# Side-chain replacements in a nanobody designed against Alba

The target is the DNA/RNA-binding protein Alba from a Thermoplasmata archaeon: MTPRGGDDRPEIAYRETPTGHPIVFIGQKPTMTYVFQLVAQLHSGAGAVIVKARGNAIGKAVDVVEVVRRRLLQGQVTIGPISIDTERLTNRDGRDANVSSITISVARTASEPAPPAPPK

The starting design is a nanobody (VHH): QVQLVESGGGPVEAGGSLRLSCAASGRITDDYAFAWFRQAPGKEREFLSVLILKYDIASIADSVKGRFTMSRDPAKITVYLQMNGLKPEDTAVYYCAALDLDSDEDSDDPDDDLDWGQGTQVTVSS

The site centers on a target helix bearing M32, T33, F36 and A40, and on the preceding loop, which holds K29 and P30. The binder's CDR1 and CDR2 meet the helix, CDR3 spans helix and loop, and the framework reaches target L72 and Q76.

Numbering is sequential along each chain, and replacements are always in the binder. All structures and binding effects come from computation, and none is measured. Each variant is built on, and compared with, the best design so far, initially the starting design.

## CDR2 and CDR3 along the helix

Replacing I with R at position 52 is predicted to be harmful. Binder I52 rests against target F36 and A40, whereas the R variant cannot be placed reliably on the target. A charged side chain probably suits this nonpolar patch poorly.

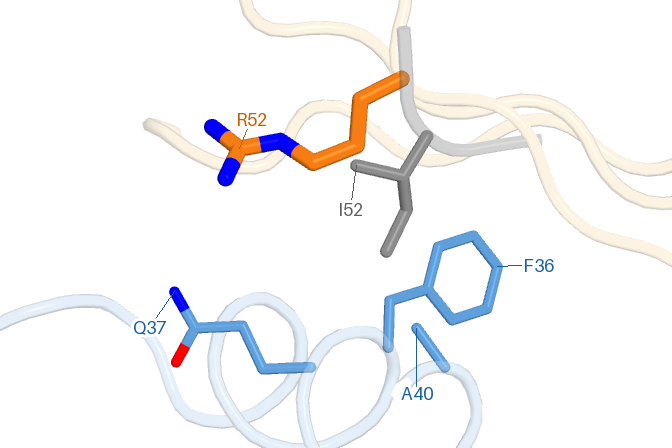
I to R at position 52 near target F36, Q37 and A40, with the old side chain gray, the new one orange and target residues blue. These views use one predicted model apiece and draw its polar contacts as dashes; only those that persist from model to model count as bonds in the text.

With L to K at position 101 and E to D at position 105, predicted binding is weaker. Binder L101 lies against target T33 and F36 and forms a backbone hydrogen bond to T33, while binder E105 only grazes target P30. The variant's placement is uncertain. Charge at the more engaged position, 101, is the likelier cause, though the pair is not separated.

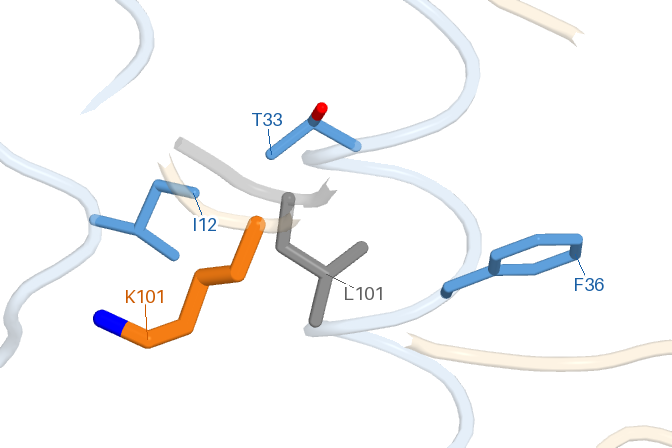
L to K at position 101 near target I12, T33 and F36, with the variant overlaid on the earlier pose.

A variant with L to F at position 101 and D to Y at position 113 is predicted to bind worse. Binder F101 still touches target T33 but loses the hydrogen bond and the F36 contact. Binder Y113 stays against target P30 and M32, keeping the hydrogen bond to the backbone of M32 but not the one to T31. Either ring may be too bulky to preserve the local geometry.

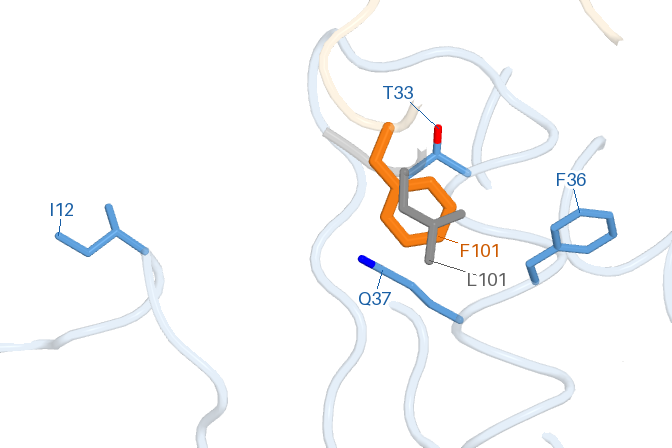
L to F at position 101 near target I12, T33, F36 and Q37.

Together, I to K at position 57 and L to F at position 99 are predicted to be harmless, with no clear gain, and are not kept. Position 57 is marginal to the interface before and after. Binder F99 retains the leucine's contacts with target M32, T33 and F36 and adds P30, which binder D113 stops touching. There appears to be room here for another hydrophobic side chain.

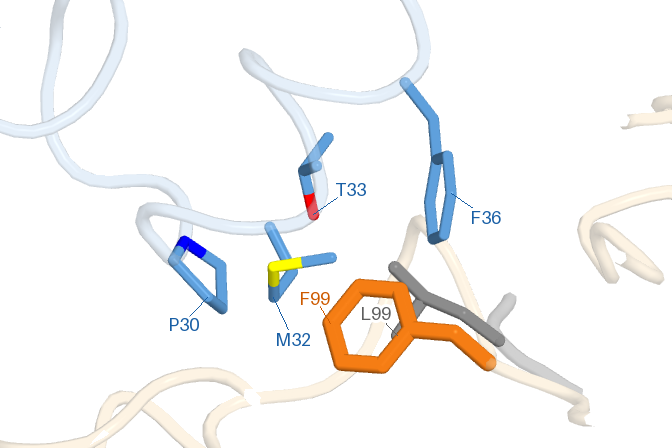
L to F at position 99 near target P30, M32, T33 and F36.

Predicted binding is much weaker with I to F at position 57 and D to L at position 113. Binder I57 only skirts target A40, H43 and S44, but binder D113 hydrogen-bonds to the backbone of target T31 and M32. No dependable pose emerges. Backbone amides at the start of a helix often favor an acidic partner, a role that leucine cannot fill, so position 113 is the main suspect.

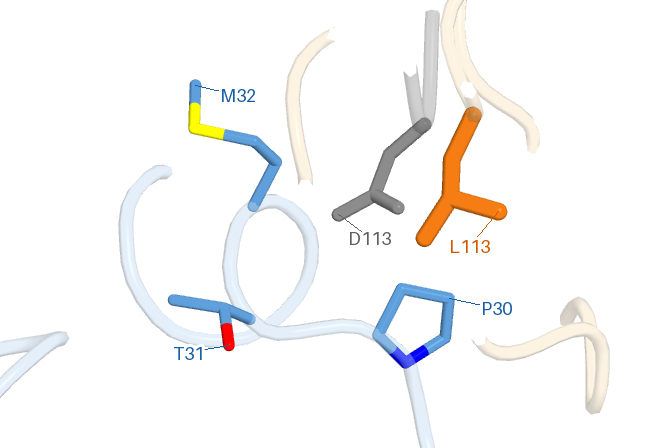
D to L at position 113 near target P30, T31 and M32.

The combination of I to V at position 28 and I to F at position 52 is predicted to boost binding, and both are carried forward. Position 28 has no consistent target contact in either form. Binder F52 keeps target F36 and A40 and also reaches I12, while the pose shifts and binder A33 leaves F36. The larger ring plausibly covers the nonpolar patch more fully, although V28 could contribute indirectly.

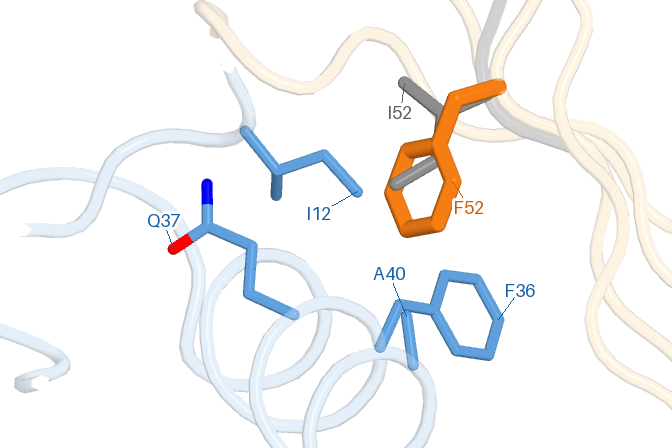
I to F at position 52 near target I12, F36, Q37 and A40, with the old binder overlaid on the new pose.

## The start of the helix and its surroundings

On its own, L to Q at position 99 is predicted to diminish binding. Binder L99 contacts target M32, T33 and F36, but Q99 retains only M32, and binder D113 loses its hydrogen bond to the M32 backbone. Given the earlier tolerance of F, this position seems to need a hydrophobic side chain.

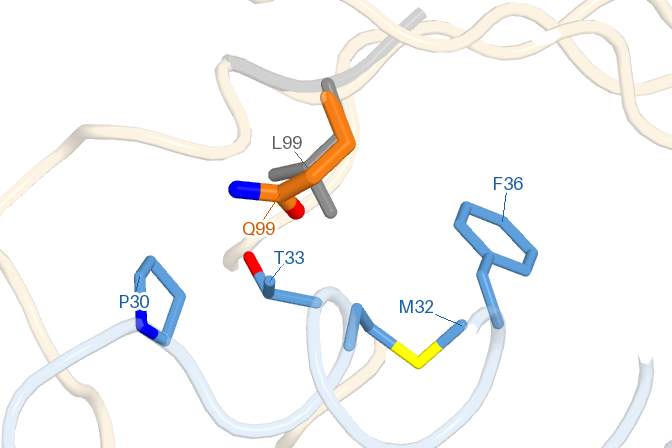
L to Q at position 99 near target P30, M32, T33 and F36.

The variant with L to Y at position 101 and P to Y at position 110 is predicted to bind far worse. Binder L101 sits against target T33, and binder P110 against target T31 and M32. With both tyrosines, the binder has no well-defined placement. Added bulk or the loss of proline's rigidity may distort CDR3.

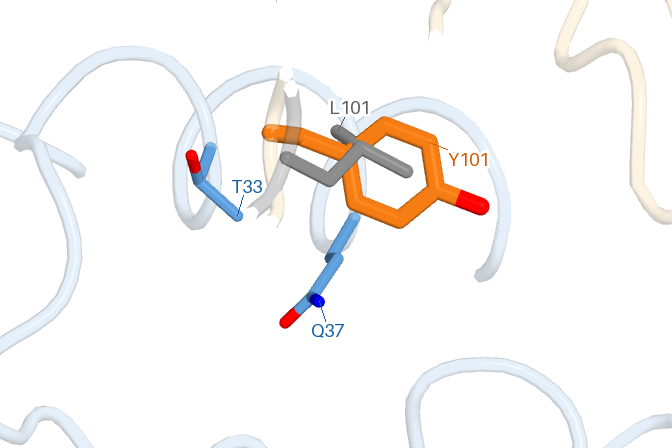
L to Y at position 101 near target T33 and Q37.

Replacing Y with M at position 55 and S with I at position 103 is predicted to be harmful. The binder adopts a different pose, in which position 55 trades target P10 for A40 and H43, and position 103 trades target P30 for K29. These exchanges do not clearly explain the result.

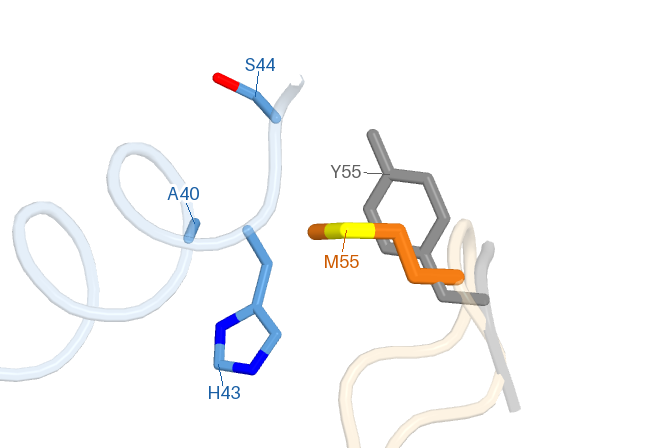
Y to M at position 55 near target A40, H43 and S44, with the old binder overlaid on the new pose.

With L to T at position 101 and D to V at position 111, predicted binding is much weaker. Binder L101 hydrogen-bonds to target T33, binder D111 has no regular partner, and the variant's pose is unreliable. Charged, aromatic and small polar residues at position 101 have all accompanied losses. Leucine may fit particularly well, but each of those variants carries a second replacement.

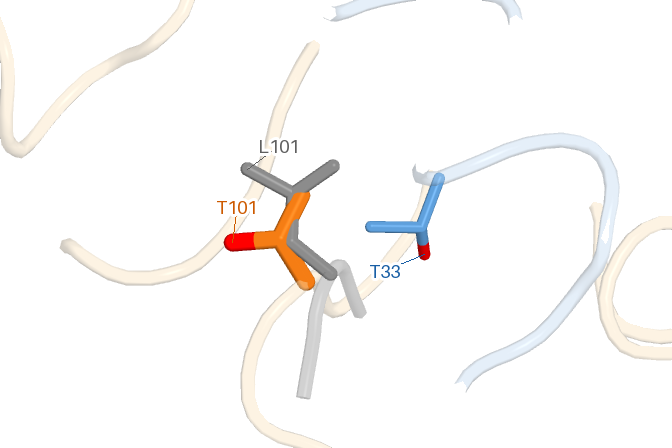
L to T at position 101 near target T33, with the variant overlaid on the earlier pose.

## The helix from M32 to H43

Replacing S with V at position 59 is predicted to be helpful, and it is retained. Binder S59 touches target A40 and H43 and hydrogen-bonds to H43. Valine gives up that bond, keeps both contacts and adds target V39. Nonpolar packing appears to be worth more here than the hydrogen bond.

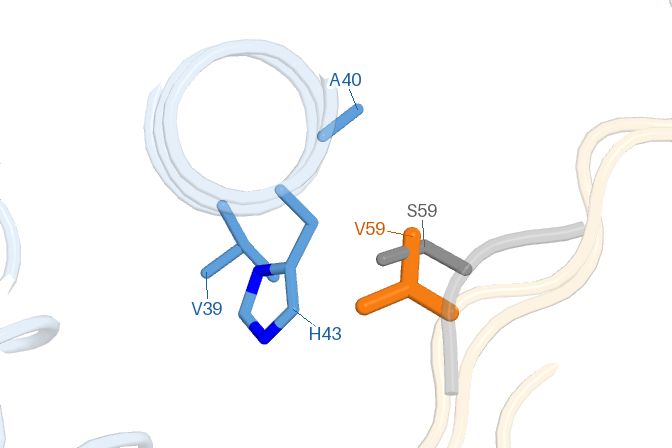
S to V at position 59 near target V39, A40 and H43.

Combining D to S at position 106 with D to M at position 113 is predicted to diminish binding sharply. Binder S106 keeps target P30 but loses the hydrogen bonds to T31 and the salt bridge to K60. Binder M113 still touches target P30 and M32 but no longer bonds to the T31 and M32 backbone. The pose shifts, bringing binder D108 near the like-charged target D63 and taking binder A35 off target F36. Lost polar anchoring at the helix start may underlie this movement.

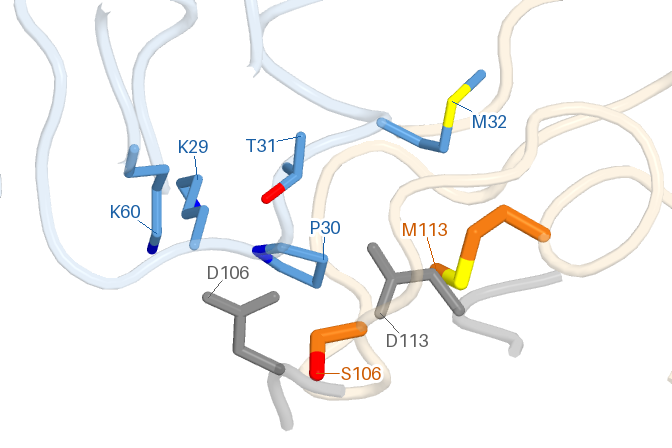
D to M at position 113 and D to S at position 106 near target K29, P30, T31, M32 and K60.

With A to Y at position 35, the design is predicted to bind far worse. Binder A35 lies directly against target F36, and the tyrosine variant finds no convincing pose. The ring probably takes up space that F36 needs.

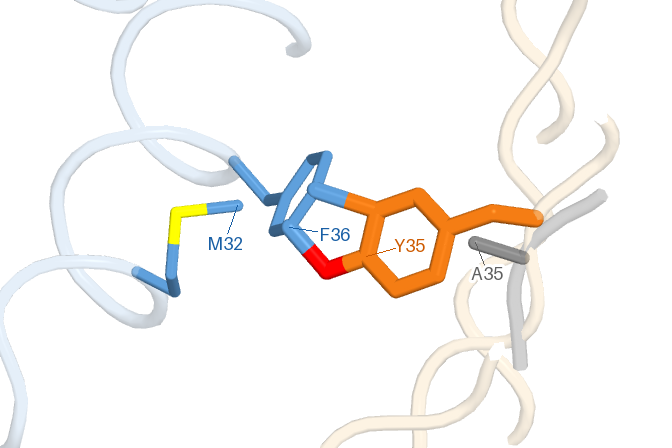
A to Y at position 35 near target M32 and F36.

Predicted binding is much weaker with F to K at position 52 and Y to H at position 55. Binder K52 abandons target I12, F36 and A40 and merely brushes Y14 and Q37. Binder H55 loses the tyrosine's contacts with target E11 and I12, including a hydrogen bond to the E11 backbone. The pair is not separated, but the result agrees with the arginine variant in suggesting that position 52 should stay nonpolar.

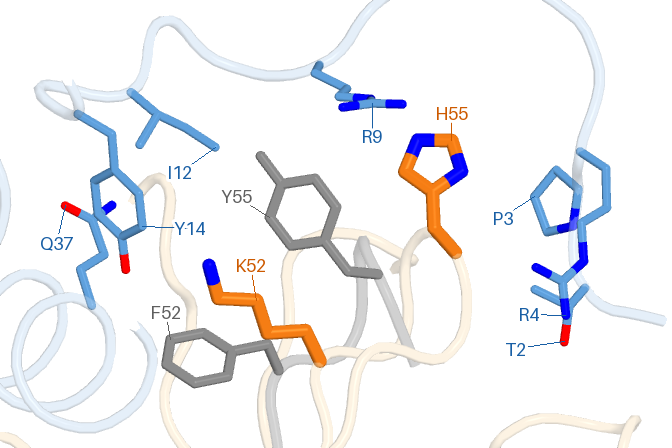
F to K at position 52 and Y to H at position 55 near target T2, P3, R4, R9, I12, Y14 and Q37.

Replacing A with L at position 35 is predicted to be very harmful. Binder L35 still touches target F36, but binder L99 and S103 lose target P30, and binder D113 loses its hydrogen bond to the T31 backbone. As with tyrosine, extra volume seems to keep the binder from seating closely.

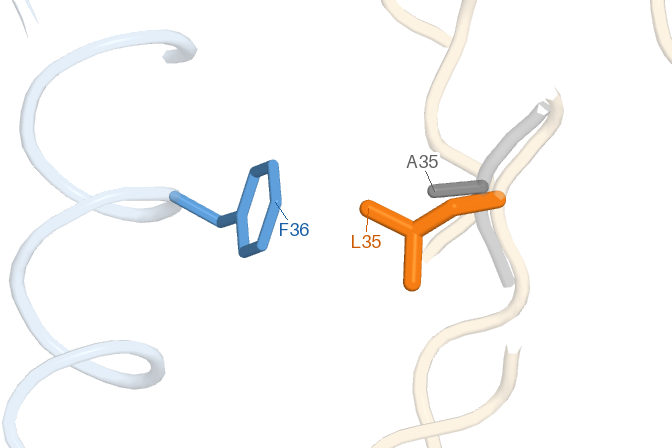
A to L at position 35 near target F36.

## The margins of the site

A variant with I to V at position 57 and V to S at position 59 is predicted to bind worse. Position 57 loses target P10 and only grazes I12. Binder S59 regains its hydrogen bond to target H43 but loses V39 and A40. This supports the preference for valine at position 59, though position 57 may share in the loss.

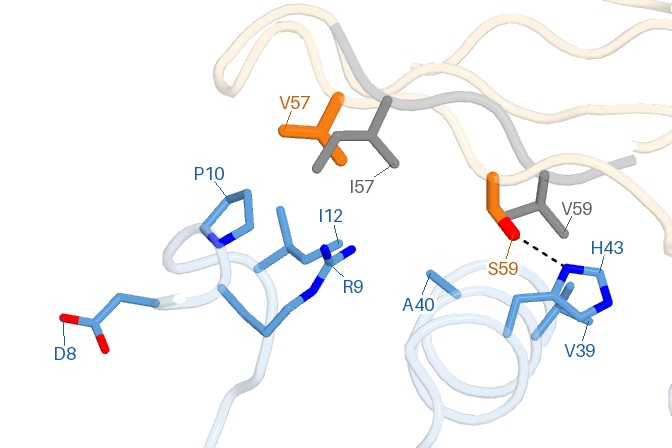
V to S at position 59 and I to V at position 57 near target D8, R9, P10, I12, V39, A40 and H43.

With Y to N at position 55 and D to Q at position 106, the design is predicted to bind better, and both are kept. Binder N55 leaves target E11 and I12, and binder F52 also loses I12. Binder Q106 gives up target P30, the hydrogen bonds to T31 and the salt bridge to K60, and only skims Q28. The contacts do not explain the gain. They do suggest that these interactions are dispensable, which points toward positions 113 and 52 in the earlier paired losses.

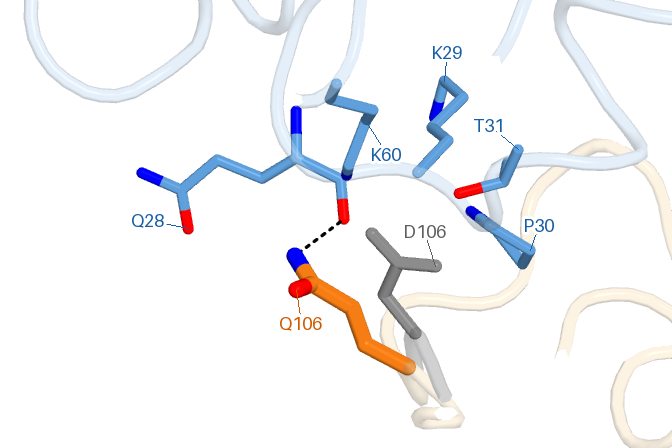
D to Q at position 106 near target Q28, K29, P30, T31 and K60.

## The whole interface

The best design overall carries V28, F52, N55, V59 and Q106. It is predicted to bind far better than the starting design, and its interface is modelled with confidence.

Its sequence is: QVQLVESGGGPVEAGGSLRLSCAASGRVTDDYAFAWFRQAPGKEREFLSVLFLKNDIAVIADSVKGRFTMSRDPAKITVYLQMNGLKPEDTAVYYCAALDLDSDEQSDDPDDDLDWGQGTQVTVSS

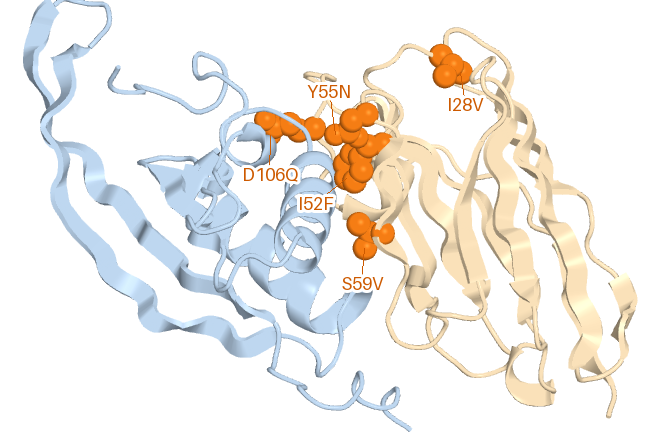
The final complex, with the target pale blue, the binder pale orange and side chains that differ from the start as orange spheres.

The predictions favor close, nonpolar packing around target F36, which meets binder A35, V50, F52, L99 and L114. Position 35 should stay small, and position 99 hydrophobic. Phenylalanine at position 52 suits target F36 and A40, and valine at position 59 suits target V39, A40 and H43.

At the start of the helix, the predictions favor keeping binder D113 against the backbone of target T31 and M32, binder L101 against target T33, and probably binder P110, although this evidence comes from paired replacements. Salt bridges from binder D102, D111 and D62 to target K29, R71 and R108, respectively, border the final interface, but their individual value is untested.

The changes to avoid, on these predictions, are bulk at position 35, positive charge at position 52, polar side chains at positions 59 and 99, and loss of the hydrogen bonds made by D113. Contacts with target E11, I12 and K60 appear optional.